# Mutations in an antibody Fv against a Ligilactobacillus phage protein

The antibody Fv covers a mostly helical surface on a phage protein from Ligilactobacillus, where hydrophobic side chains lie among acidic and basic ones.

Target sequence: MDWEKFFKDVMNWMNAANIMLKNYPIDSAEYWKWVIDTTGRIEKRYDGHPLVVGIMVAIIRYQDEIAQDMIAKKESENAGVGV

Starting Fv: VH: QVQLVQSGAEVKKPGSSVKVSCKASGGTFSFFYLGWVRQAPGQGLEWVGSVIAPLGMINYARKFQGRVTITADKSSNIAYMELTSLRFEDTAVYYCARREVPPSSPDDDDDDDYKDVWGQGTTVTVSS VL: QSALTQPPSASGSPGQSVTISCTGTYNLNFRLMLESWYQQHAGKVPKLMIFEANKRPSGVPDRFSGSKSGNTASLTVSGLQAEDEADYYCSSITYPRPKMVFGGGTKLTVL

Modelled complex:
């Protein structure tokens, strides 16, 4: 297991995600399909190594928390308008 | 190549339950979308529910909320859909479908490798 | 339950082009979802023809094309052939908590 290569892949993934987010909102289906596909490619590269999968799941859950906060803020703004 | 093989046809009485299995063979990837879709005789396609493994992120169509449970057994590579309190209108062919990205260059982001795999369908007949 | 509206039928002569529309209701956040098109021949399992509004899986002929503008996705079948006679379904999906909806289907007849 080449951990240096794996963590470089993660860093490159995070940088690519920042680029994707300039074009697609974090709550969009385009962004999330990209997230699922590219994390799946990383998992495949490392033959489903349990720690690799665990780390990628943690990254995805962090992204999901941000998206849920954004959705909740949008819903609050819509519900609060005119009160 | 991934193939999906579903359990055989079932005849059930109203008020009972059915559990349809979907076994994947040839696939080794943990990250995939698995959906359940049904089609009543002479009718269109209807989404029942989906999961994204290994995240365990599940969603069910509102119509089935409370009556459907989707599970997956990682050790056997089998997914299940259980539908309870069966009604005559639940008579349908039930499909599992899985989306995966086939092996290609690790640095290749080309979506053209995207594949959609469907099981053969499981006919569920609800009759008294 | 018609969150996606398709015409119930469409037709064309061999060699012509046919476009099938799929329109989301205002209650559906259509612009933040991904559209797909499925072909289903009688007695067969559905086949994915278009994903992400305008992309073709490997093995789907390039005479099938898709587009999306505003609240409407479209499937265009050019150079119509007899084997294109089938039912066509649009679908919309979002992630990561997968939510999906199908249109009612369009029966395409080749005259």
């Amino acid at each position: 297991m080449d951990w240096e290569k794996f963590f470089k892949d993660v860093m490159n993934w995070m940088n690519a995600a920042n680029i994707m987010l300039k074009n697609y909102p974090i709550d969009s289906a385009e962004y999330w399909k990209w997230v699922i596909d590219t994390t799946g490619r990383i998992e495949k590269r490392y033959d489903g190594h349990p720690l690799v999968v665990g780390i990628m799941v943690a990254i995805i859950r962090y992204q999901d928390e941000i998206a849920q906060d954004m959705i909740a803020k949008k819903e609050s703004e819509n519900a609060g308008v005119g009160v | 190549q991934v193939q999906l093989v579903q359990s055989g046809a079932e005849v059930k009485k109203p008020g009972s339950s059915v559990k349809v299995s979907c076994k994947a063979s040839g696939g080794t990837f943990s990250f995939f979308y698995l959906g359940w879709v049904r089609q009543a005789p002479g009718q269109g396609l209807e989404w029942v529910g989906s999961v994204i493994a290994p995240l365990g992120m599940i969603n069910y169509a509102r119509k089935f909320q409370g009556r459907v449970t989707i599970t997956a057994d990682k050790s056997s590579n089998i997914a299940y859909m259980e539908l309870t309190s069966l009604r005559f209108e639940d008579t349908a062919v039930y499909y599992c479908a899985r989306r995966e990205v086939p092996p290609s260059s690790p640095d290749d982001d080309d979506d053209d490798d995207y594949k959609d795999v469907w099981g053969q369908g499981t006919t569920v007949t609800v009759s008294s | 339950q018609s969150a996606l509206t398709q015409p119930p039928s469409a037709s064309g002569s061999p060699g012509q082009s046919v476009t099938i529309s799929c329109t989301g209701t205002y209650n559906l956040n259509f612009r933040l979802m991904l559209e797909s098109w499925y072909q289903q021949h009688a007695g067969k399992v559905p086949k994915l023809m278009i994903f992400e509004a305008n992309k073709r899986p490997s093995g789907v002929p390039d005479r099938f094309s898709g587009s999306k503008s505003g609240n409407t996705a479209s499937l265009t079948v050019s150079g119509l052939q007899a084997e294109d006679e089938a039912d066509y379904y649009c679908s919309s999906i979002t992630y990561p908590r997968p939510k999906m909806v199908f249109g009612g289907g369009t029966k395409l007849t080749v005259l």

Residues are numbered sequentially along each chain. At the start, the heavy chain covers target Ile36, Val57 and Ile60 and reaches Glu43 and Asp64, while the light chain lies mainly against target Ser28 to Lys33.

All structures, and every gain, loss or lack of change in binding, are computational estimates rather than measurements. Each mutant is compared with the parent sequence, the best design up to that point.

## Light-chain Y95R

Light-chain Tyr95, in CDR-L3, rests against target Trp32, Lys33 and Ile36. With arginine in its place, computed binding goes down, and the parent sequence is kept. The arginine cannot be placed reliably. Losing an aromatic surface and adding positive charge near target Lys33 are both plausible costs.

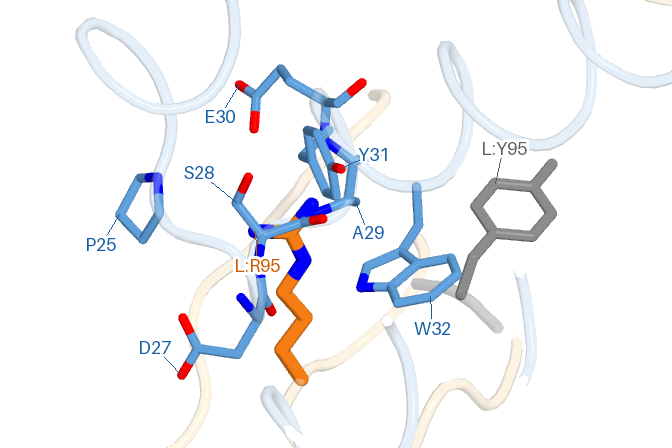
Light-chain Y95R is overlaid on the parent pose near target Ala29 and Trp32, with the old side chain gray, the new one orange and target residues blue. The close-ups each come from a single predicted structure, whose polar contacts are dashed; some don't hold up in repeat predictions, and the text doesn't count them.

## Heavy-chain M57R and P106D

Heavy-chain Met57, in CDR-H2, contacts target Asp64, while heavy-chain Pro106, in CDR-H3, has no consistent partner. The double mutant ranks better and becomes the parent sequence. Heavy-chain Arg57 forms a salt bridge with target Asp64 and reaches Gln68, whereas heavy-chain Asp106 only grazes target Arg45. The salt bridge is the likelier contributor, although neither mutation is tested alone.

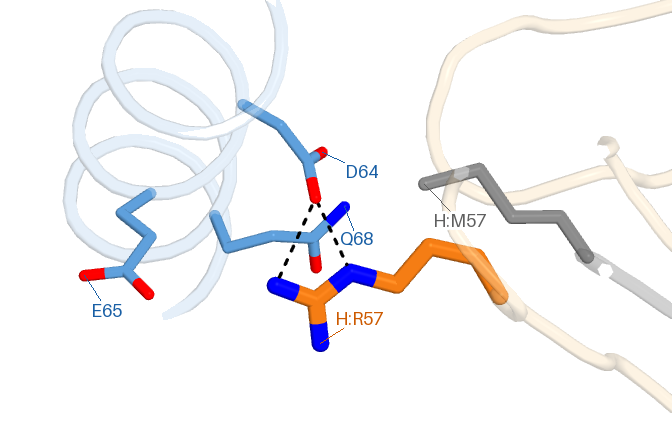
Heavy-chain M57R is shown with target Asp64, Glu65 and Gln68.

## Heavy-chain D109E

Heavy-chain Asp109, in CDR-H3, makes no persistent contact with the target. Lengthening it to glutamate leaves predicted binding essentially unchanged, and the mutation is not retained. Glutamate also finds no lasting partner, which probably explains the neutral result.

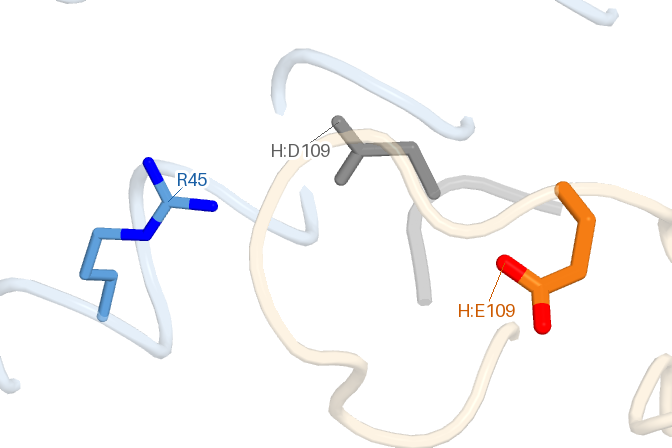
Heavy-chain D109E is shown with target Arg45.

## Heavy-chain F31M

Heavy-chain Phe31, in CDR-H1, occupies a patch formed by target Thr39, Gly40, Glu43, Val53, Met56, Val57 and Ile60. Methionine is predicted to stabilize the complex and is carried forward. It covers the same patch except for Val53, and its backbone hydrogen-bonds to target Glu43, although heavy-chain Ser30 loses a hydrogen bond to that residue. A flexible, unbranched side chain may settle here more easily than a rigid ring.

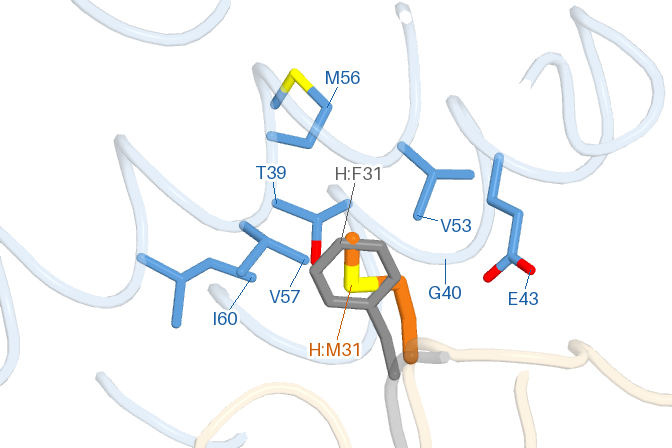
Heavy-chain F31M is shown with target Thr39, Glu43, Met56 and Ile60.

## Heavy-chain I52Y and L55F

In CDR-H2, heavy-chain Ile52 brushes target Ile36, and heavy-chain Leu55 lies against target Ile60, Arg61 and Asp64. Predicted binding is much weaker with both made aromatic, so neither mutation is kept. The tyrosine contacts target Ile36, and the phenylalanine adds target Val57 to the leucine's partners. Contacts also shift in CDR-H1, where heavy-chain Thr28 loses its packing. The added bulk may reposition the Fv, but the local contacts do not explain the drop.

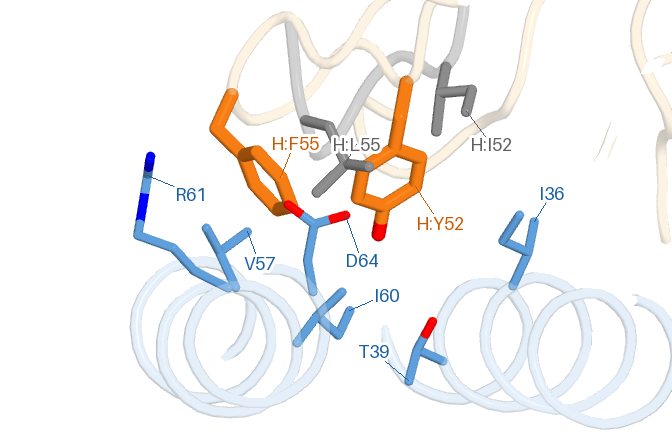
Heavy-chain I52Y and L55F are shown with target Ile36, Val57, Ile60 and Asp64.

## Heavy-chain G27Y and S30R

In CDR-H1, heavy-chain Gly27 lightly touches target Lys44, and the backbone of heavy-chain Ser30 hydrogen-bonds to target Glu43. This mutant ranks far worse and is discarded. Neither new side chain has a dependable modelled position. Two large residues may disturb a loop shape that the small ones allow.

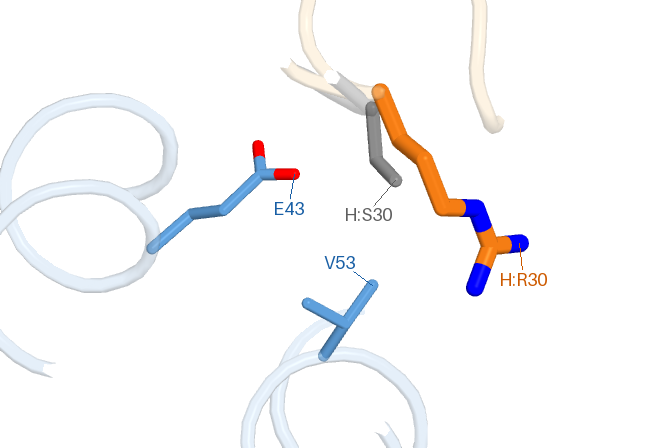
Heavy-chain S30R is shown with target Glu43 and Val53.

## Heavy-chain T28N and S30I

Heavy-chain Thr28 contacts target Gly40, Glu43 and Lys44, close to the backbone hydrogen bond from heavy-chain Ser30. Computed binding goes down sharply with asparagine and isoleucine, and the parent sequence stands. The new contacts are uncertain. Either mutation could upset the fit of CDR-H1 against the target helix.

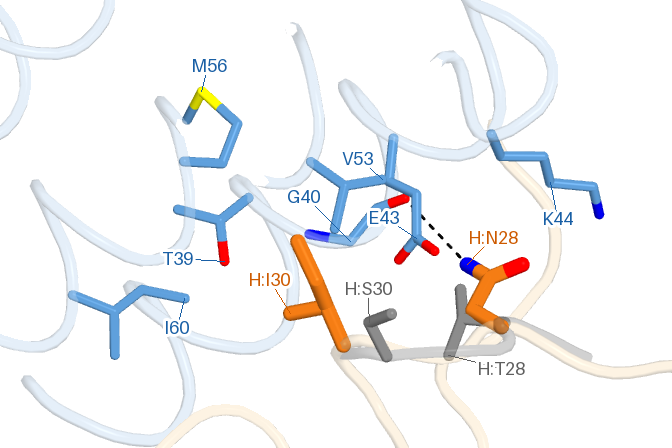
Heavy-chain T28N and S30I are shown with target Gly40, Glu43, Lys44 and Val53.

## Heavy-chain M31L and P102Q

Heavy-chain Met31 fills the patch around target Gly40 and Ile60, while heavy-chain Pro102, in CDR-H3, just reaches target Lys44. The pair of mutations is predicted to destabilize the complex greatly and is dropped. Neither replacement is positioned with confidence. Branched leucine may fit less well than methionine, or removing proline may loosen CDR-H3.

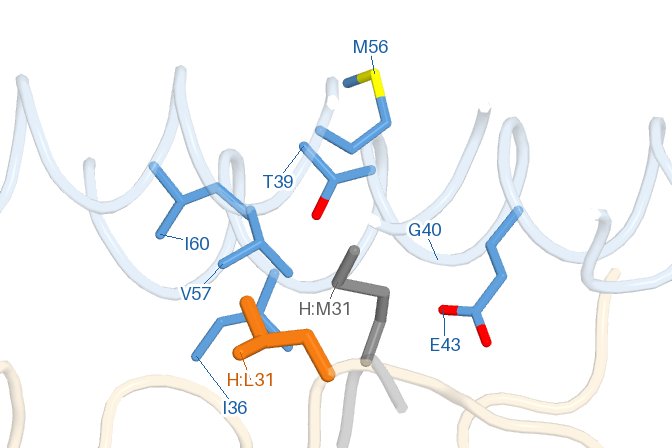
Heavy-chain M31L is shown with target Thr39, Gly40, Met56 and Ile60.

## Heavy-chain S30L

Leucine replaces heavy-chain Ser30, whose backbone bonds to target Glu43. Predicted binding is far weaker, and serine stays. The leucine's contacts are unresolved, but a change at this position alone is enough for a large loss. Together with the arginine and isoleucine mutants, this suggests that the loop needs a small or small polar residue here.

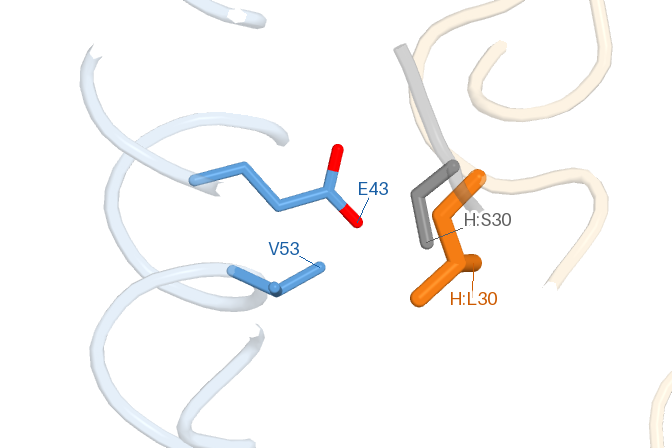
Heavy-chain S30L is shown with target Glu43 and Val53.

## Light-chain M33W

Light-chain Met33, in CDR-L1, touches target Ala29. The tryptophan mutant ranks worse and is set aside. Its ring spreads across target Ser28, Ala29 and Glu30, so the wider contact does not account for the result. Accommodating the ring may strain the antibody loop.

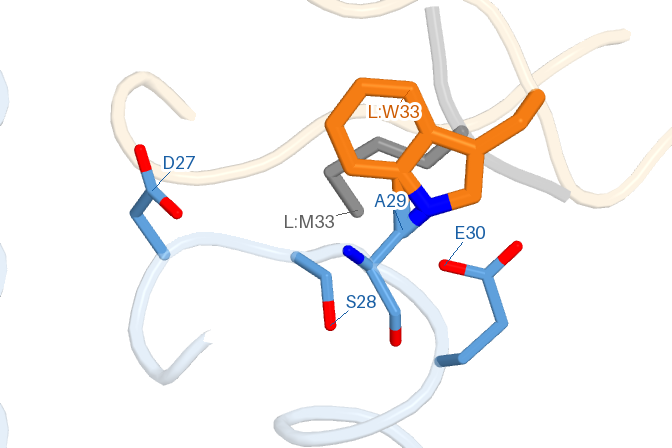
Light-chain M33W is shown with target Asp27 through Glu30.

## Heavy-chain Y114E

Heavy-chain Tyr114, in CDR-H3, lies against target Lys33, Asp37 and Arg41 and hydrogen-bonds to the arginine. Computed binding goes up with glutamate, giving a new parent sequence. A salt bridge to target Lys33 replaces the tyrosine's contacts. A smaller polar side chain directed at this lysine apparently suits the charged surface better than an aromatic ring.

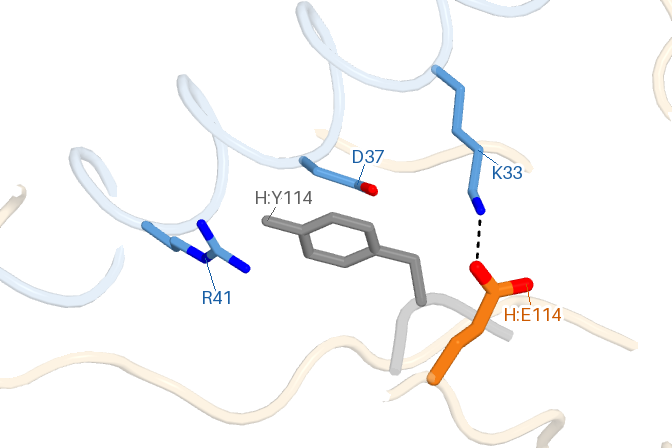
Heavy-chain Y114E is shown with target Lys33, Asp37 and Arg41.

## Heavy-chain I52F and V101P

Heavy-chain Ile52 now rests on target Ile36, and heavy-chain Val101, in CDR-H3, on target Asp37. Predicted binding is stronger for the double mutant, and both mutations are retained. The phenylalanine contacts target Trp32 as well as Ile36. The proline sits against target Gly40, with a backbone hydrogen bond to target Lys44. Broader hydrophobic coverage, a stiffer loop or both may outweigh the loss of a salt bridge between heavy-chain Arg99 and target Asp37.

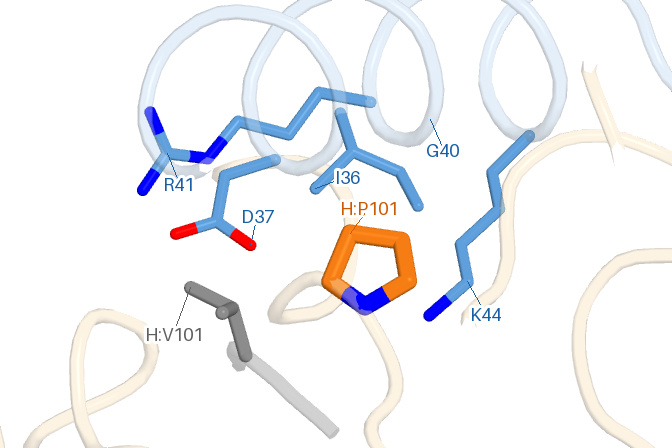
Heavy-chain V101P is shown with target Asp37, Gly40 and Lys44.

## Heavy-chain T28I and M31F

Heavy-chain Thr28 touches target Lys44, while heavy-chain Met31 occupies its patch and bonds through its backbone to target Glu43. The mutant ranks worse, leaving the parent sequence in place. Isoleucine preserves the Lys44 contact. Phenylalanine reaches target Val53 and Val57 but loses Met56 and the hydrogen bond, and heavy-chain Pro101 loses its bond to target Lys44. This agrees with the earlier preference for methionine, though T28I may contribute.

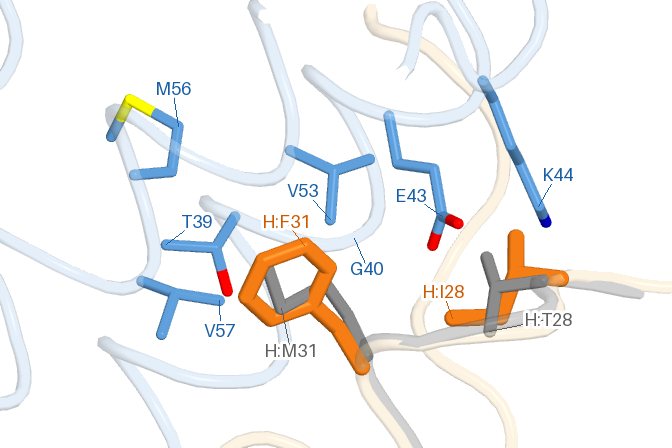
Heavy-chain T28I and M31F are shown with target Glu43, Lys44, Val53 and Met56.

## Heavy-chain L55G and light-chain Y95V

Heavy-chain Leu55 covers target Ile60, Arg61 and Asp64, and light-chain Tyr95 covers target Ala29, Trp32 and Lys33. When both are shortened, computed binding goes down steeply, and neither change is adopted. No reliable placement emerges for either residue. Lost packing at two separate sites is a likely cause, with the share of each unknown.

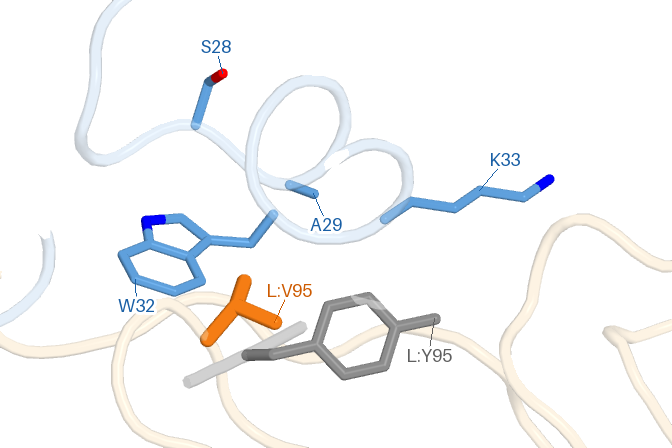
Light-chain Y95V is shown with target Ala29, Trp32 and Lys33.

## Heavy-chain P54F and light-chain L34R

Heavy-chain Pro54, in CDR-H2, contacts target Ile36 and Ile60. Light-chain Leu34, in CDR-L1, contacts target Ala29, Glu30 and Lys33. The mutant ranks much worse and is not carried forward. Its new contacts cannot be assigned with confidence. Phenylalanine may crowd the target isoleucines, and arginine may be repelled by target Lys33.

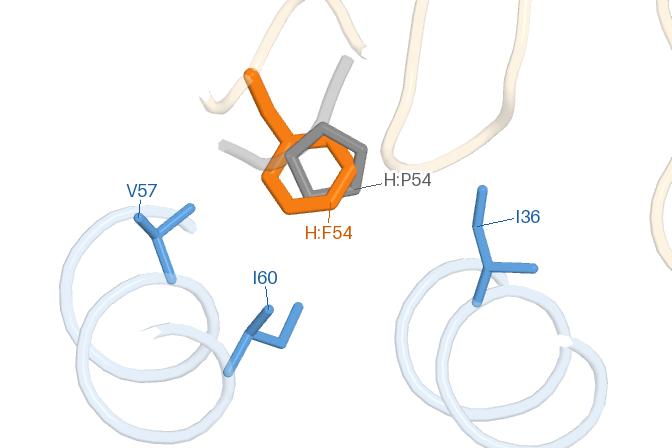
Heavy-chain P54F is overlaid on the parent pose with target Ile36, Val57 and Ile60.

## Heavy-chain E114Q and light-chain P96I

Heavy-chain Glu114 pairs with target Lys33 but also sits near the like charge of target Asp37. Light-chain Pro96, in CDR-L3, touches target Trp32. Together, the mutations are predicted to stabilize the complex, and both are kept. Glutamine lies against target Lys33, which gains contacts with light-chain Phe51 and the backbone of heavy-chain Asp113. Isoleucine maintains the contact with target Trp32. Relief of repulsion may compensate for the lost salt bridge, though improved packing by the isoleucine is also possible.

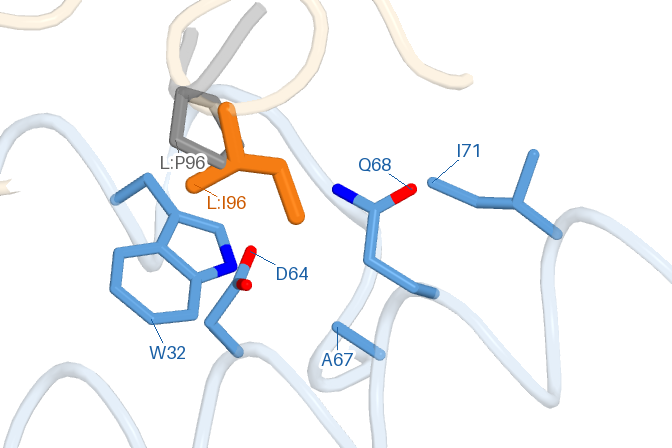
Light-chain P96I is shown with target Trp32, Ala67 and Ile71.

## The final design and what the target favors

The best design overall is: VH: QVQLVQSGAEVKKPGSSVKVSCKASGGTFSMFYLGWVRQAPGQGLEWVGSVFAPLGRINYARKFQGRVTITADKSSNIAYMELTSLRFEDTAVYYCARREPPPSSDDDDDDDDQKDVWGQGTTVTVSS VL: QSALTQPPSASGSPGQSVTISCTGTYNLNFRLMLESWYQQHAGKVPKLMIFEANKRPSGVPDRFSGSKSGNTASLTVSGLQAEDEADYYCSSITYIRPKMVFGGGTKLTVL

It carries heavy-chain F31M, I52F, M57R, V101P, P106D and Y114Q, with light-chain P96I. It ranks far better than the starting Fv, and its interface is predicted with confidence.

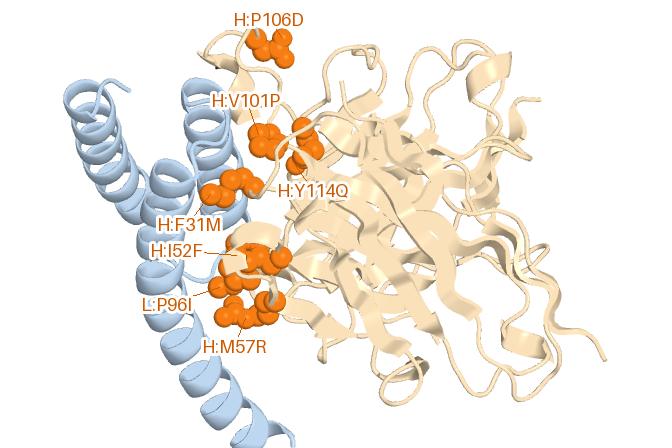
The final complex is shown with the target pale blue, the Fv pale orange and side chains that differ from the start as orange spheres.

The predictions favor fitted hydrophobic coverage of target Trp32, Ile36 and Ile60. Heavy-chain Met31, Phe52, Pro54 and Leu55 provide it, together with light-chain Tyr95 and Ile96. Flexible methionine is preferred to phenylalanine at heavy-chain position 31, while support for the others comes mostly from paired mutations. Nearby, heavy-chain Pro101 and Pro102 lie against target Asp37, and light-chain Leu34 against target Ala29 and Lys33.

Around this core, the predictions favor polar residues matched to the local charge. Heavy-chain Arg57 faces target Asp64, and light-chain Glu52 pairs with target Lys33. At heavy-chain position 114, glutamate or glutamine suits the same lysine, with glutamine avoiding a negative charge beside target Asp37.

The predictions argue against a bulky replacement for heavy-chain Ser30, tryptophan at light-chain position 33, arginine at light-chain position 95, and shortening heavy-chain Leu55 and light-chain Tyr95 together. Extra contacts alone do not ensure stronger predicted binding, so added bulk is best confined to sites where the antibody loops appear able to accommodate it.